# Nanobody design against GrlR

The target is GrlR, a negative regulator of the type III secretion system, from an unclassified Bosea.

Target sequence: MSVQAGTYRASFMTPLGAGTGVIVIQEGKARGGDSAMMYVGTYEEDDSSISAILTVTRHSNTPGIQSVFGVDNITAQFRGQVNGSLIELRGSSPQAPGIEMRATLTRLAD

Starting nanobody, numbered sequentially: QVQLVEYGGGSVQAGGYLRLSCVASGSILDILFMGWYRQAPGKERELVASIFRKGSTIYADSVKGRFTISRDNAKNTVYLQMNSLKPEDTAVYYCAADNERDDFRWYWGQGTQVTVSS

This is the structural model for those sequences.
């Protein structure tokens, strides 16, 4: 079962907070962002499994908005499962040790 | 459960090259990513390059076009070819791996020093 290319809503949470964003997934590449952060990365899939590496970089200085990893420039690794238009992910980064992200991607459009 | 050992570090002049290798022992068949991070004195550890199980790669912007990551699954080894080295590449280079069966238990080597003299 392969991941469907398209535009996804990303809902994510760590112990430091939660957020939502938009990410486009196509041909092993991921691109997206939210109100403060840009996401750029690569993914692979194997049957219903997916793995990804994303670099998350601040694109806007908005007072009071902080990365849910606690740092503004971070590379995080994700793994999870694809179920049709839904992708469930868990992620972490050696740049934010002890912080695990849970994320759900829901397909919105092609 | 997975042990990683780095080889190939050393000192070179700017413009030179080095090839690092990382040999894994243990249960490497379930490794989702293997790759290289580096840490310069006084700086945080940063991604250099990583390679996925099926061969997709990702590179830090600072090394694109100069470094190439590859893997040899039969030898449980990941390589980093480092060309056109700059003094800014001076760091301890660490091999890292993420095992699919372990819940975000990252495996790290002990590191190998790369020093680039201007």
């Amino acid at each position: 079962m392969s991941v469907q290319a398209g535009t996804y809503r990303a809902s994510f949470m760590t112990p430091l907070g939660a957020g939502t964003g938009v990410i486009v997934i196509q041909e092993g590449k991921a691109r997206g962002g939210d109100s403060a952060m840009m996401y750029v990365g690569t993914y692979e899939e194997d049957d219903s499994s997916i793995s990804a590496i994303l670099t998350v970089t601040r694109h806007s200085n908005t007072p009071g908005i902080q990365s849910v990893f606690g740092v503004d420039n971070i590379t995080a690794q994700f793994r999870g499962q694809v179920n049709g238009s839904l992708i469930e992910l868990r992620g972490s980064s050696p740049q934010a040790p002890g912080i695990e992200m849970r994320a759900t991607l829901t397909r919105l459009a092609d | 459960q997975v042990q990683l050992v780095e080889y190939g570090g050393g000192s070179v002049q700017a413009g030179g090259y080095l090839r690092l290798s990382c040999v894994a022992s243990g249960s490497i068949l379930d490794i989702l990513f293997m790759g290289w991070y580096r840490q310069a004195p006084g700086k945080e550890r940063e991604l250099v390059a990583s390679i996925f199980r099926k061969g997709s790669t990702i590179y830090a912007d600072s090394v694109k076009g100069r470094f190439t990551i590859s893997r040899d699954n039969a030898k449980n080894t990941v390589y980093l070819q480092m060309n056109s080295l700059k003094p800014e590449d001076t760091a301890v280079y660490y091999c890292a791996a993420d095992n699919e069966r372990d819940d975000f238990r990252w495996y790290w080597g002990q590191g190998t020093q790369v020093t680039v003299s201007s």

All structures and binding effects here are predictions, not laboratory measurements.

## Trial 1: F33M, F52I

Q: What happens when two binder phenylalanines, in CDR1 and CDR2, become aliphatic?

A: The pair comes out far ahead in the prediction and becomes the working design. Met33 still packs against target Ser51, Ala52, Ile53 and Gln77, and Ile52 still covers target residues 42–44 and 51–53. Binder Lys54 loses its salt bridge to target Asp46, but neighbors gain packing. Slimmer side chains may seat the binder better, though neither change is isolated.

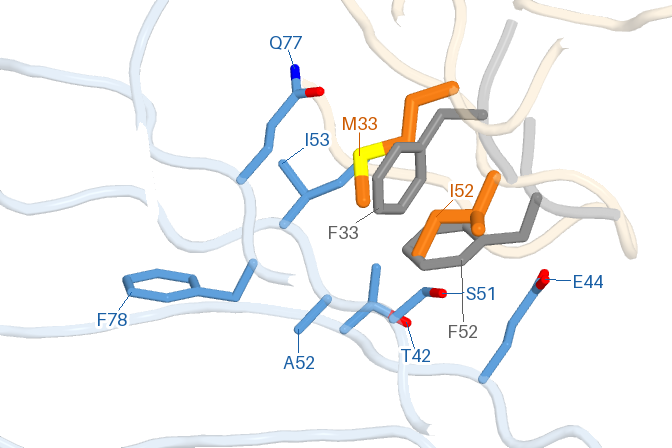
F52I and F33M near target Glu44, Ile53 and Gln77, with old side chains gray, new ones orange and target residues blue. Only one of the repeated predictions is pictured each time, with dashes for its possible hydrogen bonds; the text goes by what most predictions agree on, which may be fewer bonds.

## Trial 2: L32R, I52L, K54N

Q: How do CDR1 arginine and CDR2 leucine and asparagine fare?

A: They are computed to be strongly unfavorable, with no reliable binding geometry. Binder Leu32 lies against target Arg79, so an arginine there might be repelled. The working design stands.

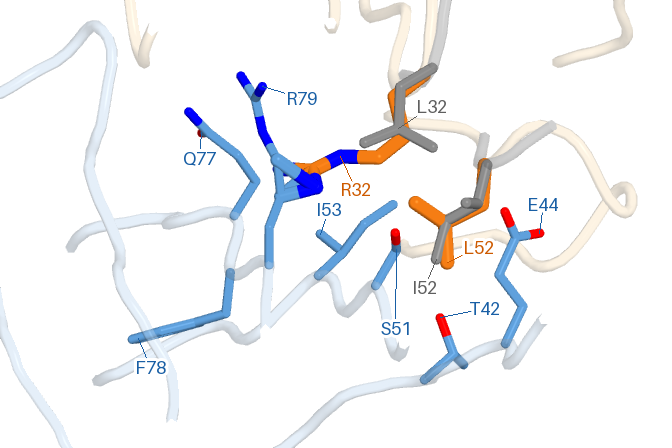
I52L and L32R near target Glu44, Ile53 and Arg79.

## Trial 3: M33F, D102E, D103P

Q: What if phenylalanine returns to CDR1 while two CDR3 aspartates are replaced?

A: This variant is superior by the score and is carried forward. Phe33 keeps methionine's contacts and adds target Phe78. Glu102 loses a backbone hydrogen bond to target Arg79, while Pro103 packs against that residue. Removing Asp103 costs a salt bridge to target Arg90 but may relieve repulsion from target Glu100.

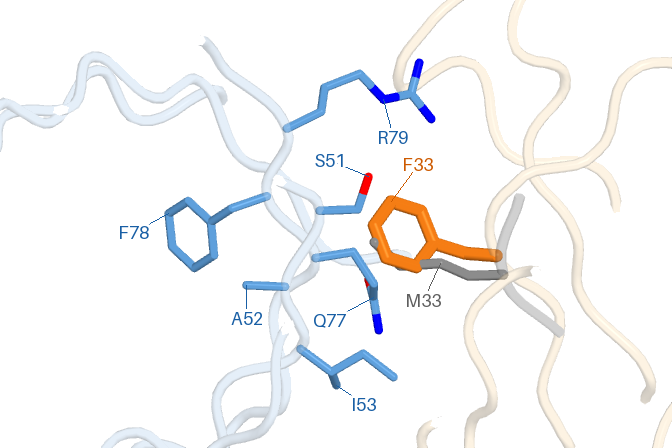
M33F near target Ile53, Gln77 and Phe78.

## Trial 4: S50G, N99H

Q: What do glycine in CDR2 and histidine in CDR3 do?

A: The design falls far behind in the prediction and is dropped. Gly50 has no side chain and gives up most of serine's packing on target Ile53, a possible cause. Binder position 99 only grazes target Arg79 either way.

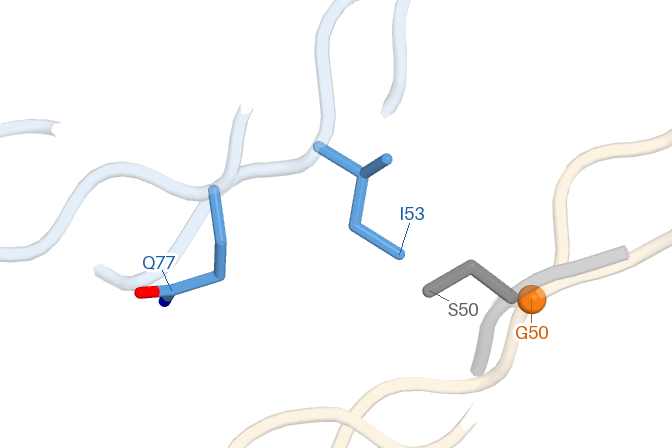
S50G near target Ile53 and Gln77.

## Trial 5: S50Y, I58Q

Q: How does CDR2 take tyrosine and glutamine?

A: By the score, the result is inferior, so the working design stays. Tyr50 adds a hydrogen bond to target Gln77, and Gln58 bonds to target Thr55 and the Val40 backbone. However, binder Phe33 loses target Phe78, and binder Ser56 loses target Thr42. New hydrogen bonds may not repay the lost packing and displaced water.

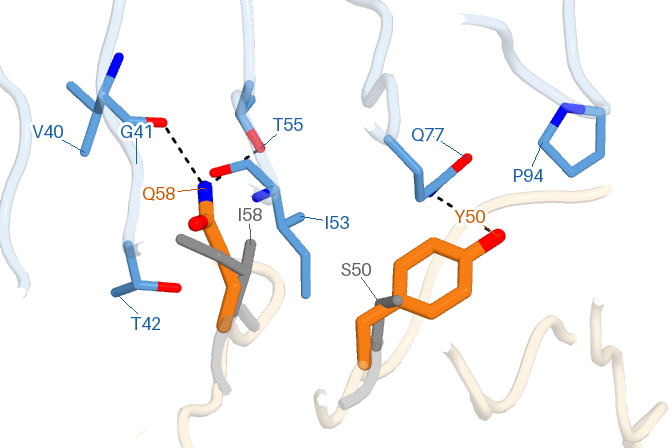
I58Q and S50Y near target Val40, Thr55 and Gln77.

## Trial 6: K54R, F104G

Q: What follows from arginine in CDR2 and glycine in CDR3?

A: The prediction is about level, and neither change is kept. Arg54 adds a salt bridge to target Asp46, while Gly104 surrenders most of phenylalanine's packing on target Arg79 and residues 90–92. A gain and a loss may be cancelling.

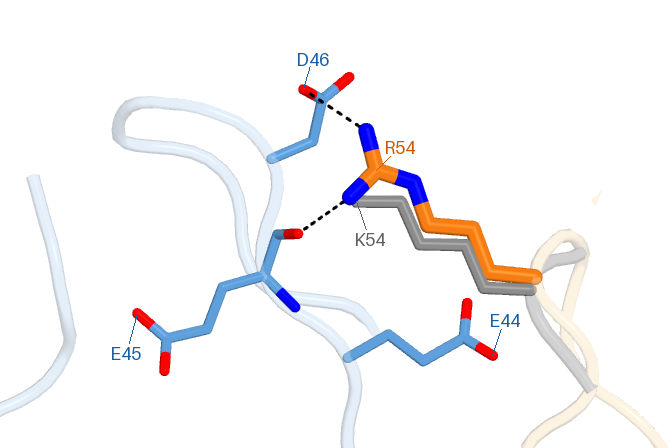
K54R near target Glu44, Glu45 and Asp46.

## Trial 7: I52K, E100Y

Q: How do CDR2 lysine and CDR3 tyrosine compare?

A: They are far inferior by the score, yield no dependable pose and are discarded. Binder Glu100 has little target contact, whereas Ile52 packs against target Tyr43, Ala52 and Ile53. Burying a charge there is a plausible problem.

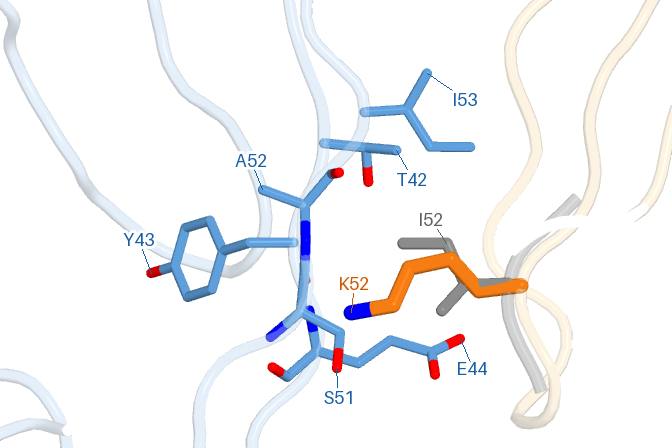
I52K, laid onto the earlier design's pose, near target Tyr43, Ala52 and Ile53.

## Trial 8: F33I, P103V

Q: What about branched aliphatic residues in CDR1 and CDR3?

A: These changes are computed to be unfavorable and are not kept. Ile33 holds target Ile53 and Gln77 but loses Ser51, Ala52 and Phe78, suggesting it lacks the reach of phenylalanine or methionine. Val103 only brushes target Arg79, where proline packs.

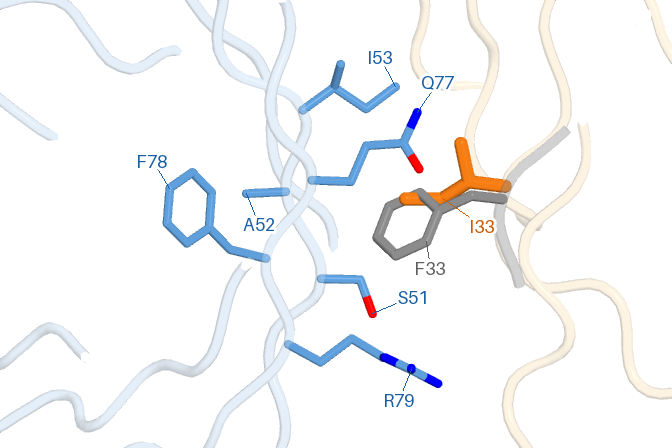
F33I near target Ser51, Ile53 and Phe78.

## Trial 9: L32Q, I51A

Q: What happens with glutamine in CDR1 and alanine in CDR2?

A: The score is essentially unchanged, and the working design remains. Gln32 trades packing on target Arg79 for a hydrogen bond to target Ser51, perhaps an even exchange. Binder position 51 hardly meets target Ile53 before or after.

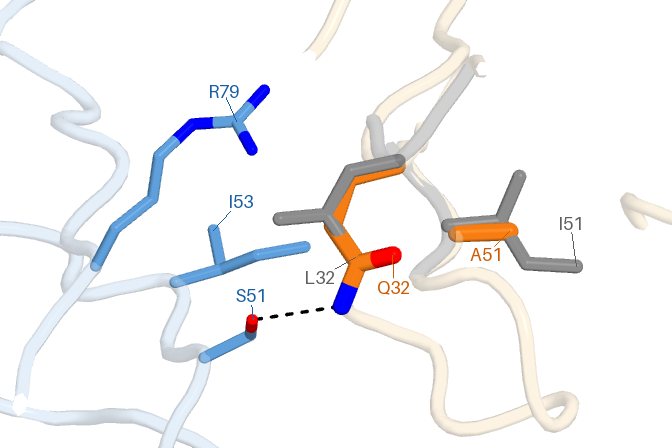
L32Q and I51A near target Ser51, Ile53 and Arg79.

## Trial 10: S50K, R53Y

Q: What if CDR2 gains a lysine and loses an arginine?

A: The variant comes out far behind in the prediction and is set aside. Lys50 hydrogen-bonds to target Gln77, but binder Phe33 loses target Phe78 and binder Tyr37 loses target Gln95. As with Tyr50, a large side chain may disturb its neighbors. Binder position 53 stays marginal to target Glu44.

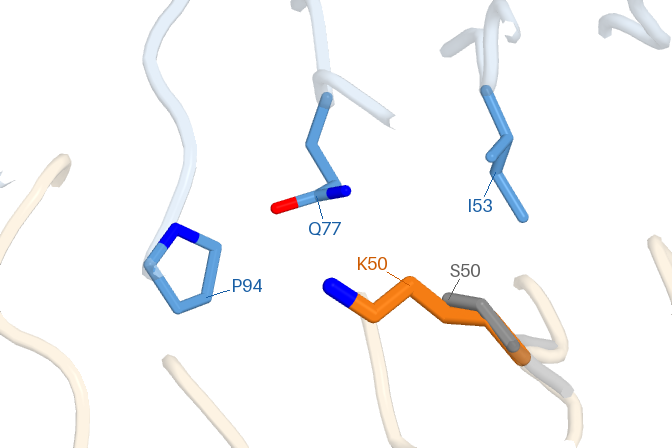
S50K near target Ile53, Gln77 and Pro94.

## Trial 11: I28N, T57A

Q: How do CDR1 asparagine and CDR2 alanine perform?

A: Together they are computed to be favorable, giving a new working design. Position 28 has no stable target contact, and position 57 only skims target Thr42, so direct contacts do not explain this. The effect may be indirect: binder Ser50 gains a hydrogen bond to target Gln77, and binder Ile52 regains packing on target Thr42.

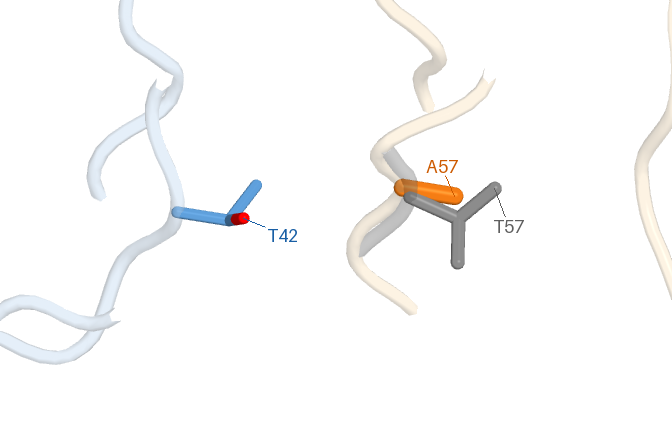
T57A near target Thr42.

## Trial 12: F33A, I52Y, I58L

Q: What comes of resizing a CDR1 residue and replacing two CDR2 isoleucines?

A: The design is far inferior by the score, lacks a trustworthy pose and is dropped. All three original residues pack on target Ile53, so altering them together probably disrupts a shared hydrophobic cluster.

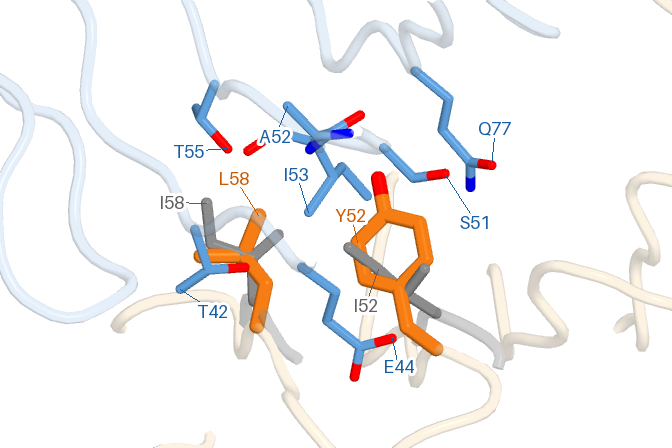
I52Y and I58L near target Thr42, Ile53 and Thr55.

## Trial 13: F33I, I52T, E100W

Q: How do isoleucine, threonine and tryptophan fare across the three CDRs?

A: They land far behind in the prediction, with placement uncertain, and are discarded. Ile33 covers less surface in trial 8, and threonine is smaller and more polar than Ile52, so packing around target Ile53 may suffer twice. Trp100's role is unknown.

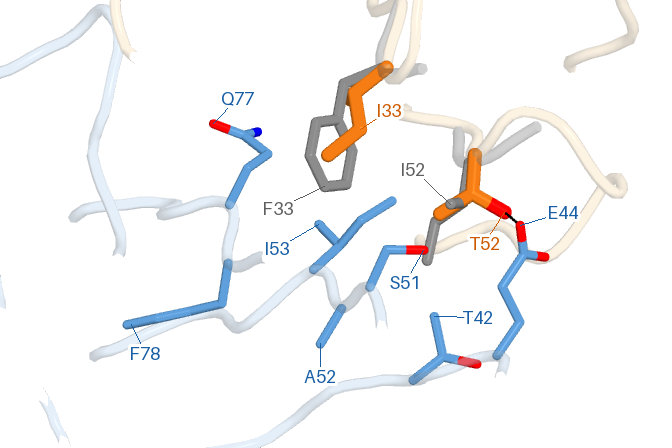
I52T and F33I near target Ala52, Ile53 and Phe78.

## Trial 14: I51F, P103K

Q: What do CDR2 phenylalanine and CDR3 lysine bring?

A: The pair is computed to be strongly unfavorable and is not adopted. Phe51 remains peripheral, and Lys103 loses proline's by now faint contact with target Arg79. Binder Ser50 loses target Ile53 and Gln77, and binder Phe33 loses target Phe78, suggesting indirect distortion.

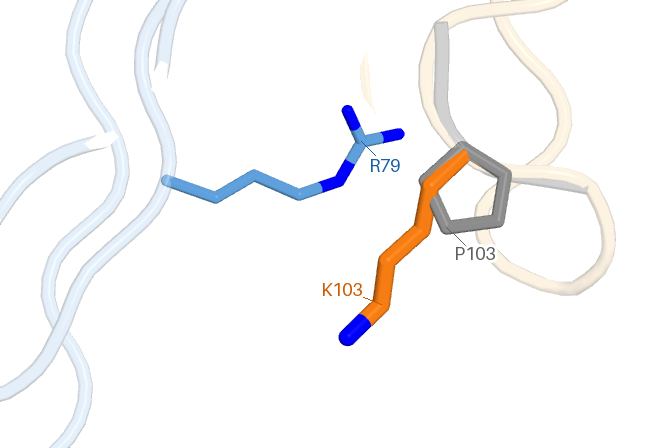
P103K near target Arg79.

## Trial 15: K54Y, I58E, W106I

Q: What if two CDR2 changes accompany a smaller CDR3 residue?

A: By the score this is far inferior, with no convincing pose, so the working design holds. Glu58 would put charge against hydrophobic target Ile53, Tyr54 removes a positive charge near target Glu44, and Ile106 cannot make tryptophan's hydrogen bond to target Ser92. Any could contribute.

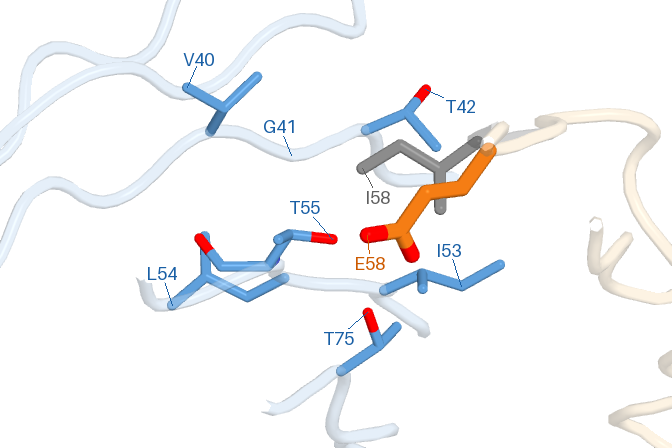
I58E, laid onto the earlier design's pose, near target Val40, Ile53 and Thr55.

## Trial 16: G55K, W106E

Q: How does the binder take CDR2 lysine and CDR3 glutamate?

A: It comes out far behind in the prediction, its position unresolved, and neither change is kept. Gly55 makes a backbone hydrogen bond to target Glu44, perhaps in a turn that needs glycine. Glutamate probably cannot replace Trp106's broad packing on target Gln77, Ser93 and Pro94.

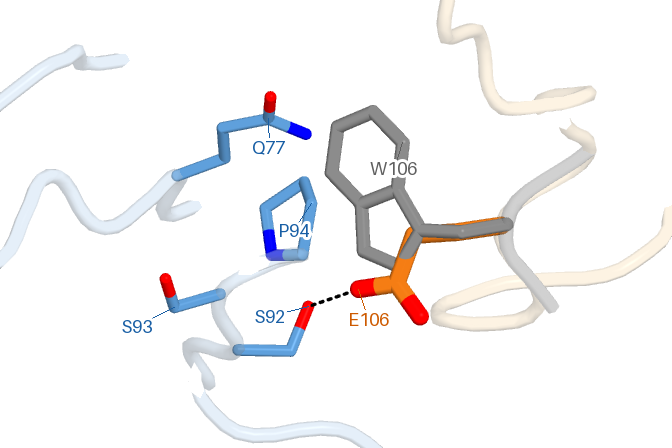
W106E near target Gln77, Ser92 and Pro94.

## Trial 17: S56F, F104R

Q: What about phenylalanine in CDR2 and arginine in CDR3?

A: They are computed to be strongly unfavorable, give no credible pose and are dropped. Phe56 lacks the hydroxyl that bonds to target Glu44. Arg104 would sit by target Arg79 and Arg90, where repulsion could cost more than glycine's lost packing does.

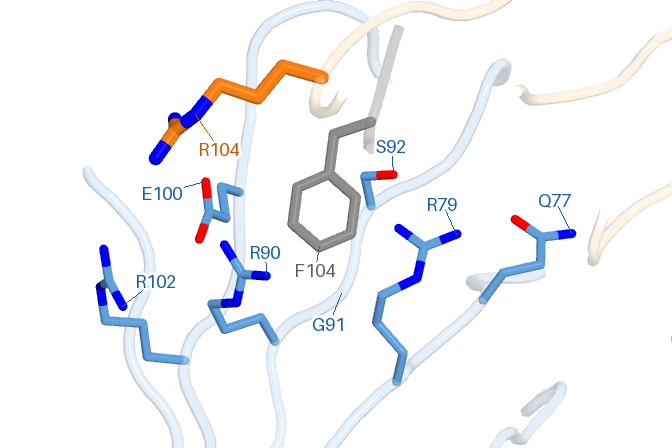
F104R, laid onto the earlier design's pose, near target Arg79, Arg90 and Glu100.

## The resulting design

The best design comes from trial 11 and carries I28N, F52I, T57A, D102E and D103P. It is far superior to the start by the score, with a confidently predicted interface.

Final sequence: QVQLVEYGGGSVQAGGYLRLSCVASGSNLDILFMGWYRQAPGKERELVASIIRKGSAIYADSVKGRFTISRDNAKNTVYLQMNSLKPEDTAVYYCAADNEREPFRWYWGQGTQVTVSS

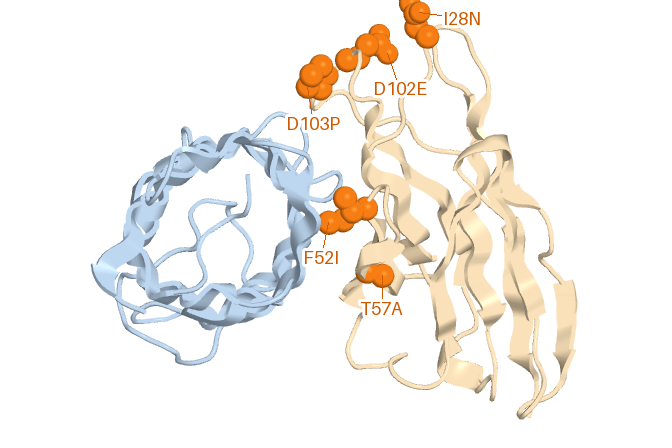
The final complex, target pale blue and binder pale orange, with side chains that differ from the start as orange spheres.

## What this target wants

The predictions favor hydrophobic packing around target Ile53 from binder Phe33, Ile52 and Ile58, with a small serine at 50 bonding to target Gln77. Binder Lys54, Gly55 and Ser56 hold the strand at target Glu44 and Glu45 through hydrogen bonds, largely from the backbone.

On the other side, the modelled interface pairs acidic binder Asp98 with target Arg79 and lays aromatics against target residues 90–95: Phe104, Trp106, and framework Tyr37 and Trp108. Positions 32 and 104 appear to allow some variation.

The predictions disfavor shorter side chains at binder position 33, glycine or bulk at 50, replacing Ile52 or Trp106, burying charge against target Ile53, and adding positive charge near target Arg79. Because every trial combines changes, these preferences remain inferences.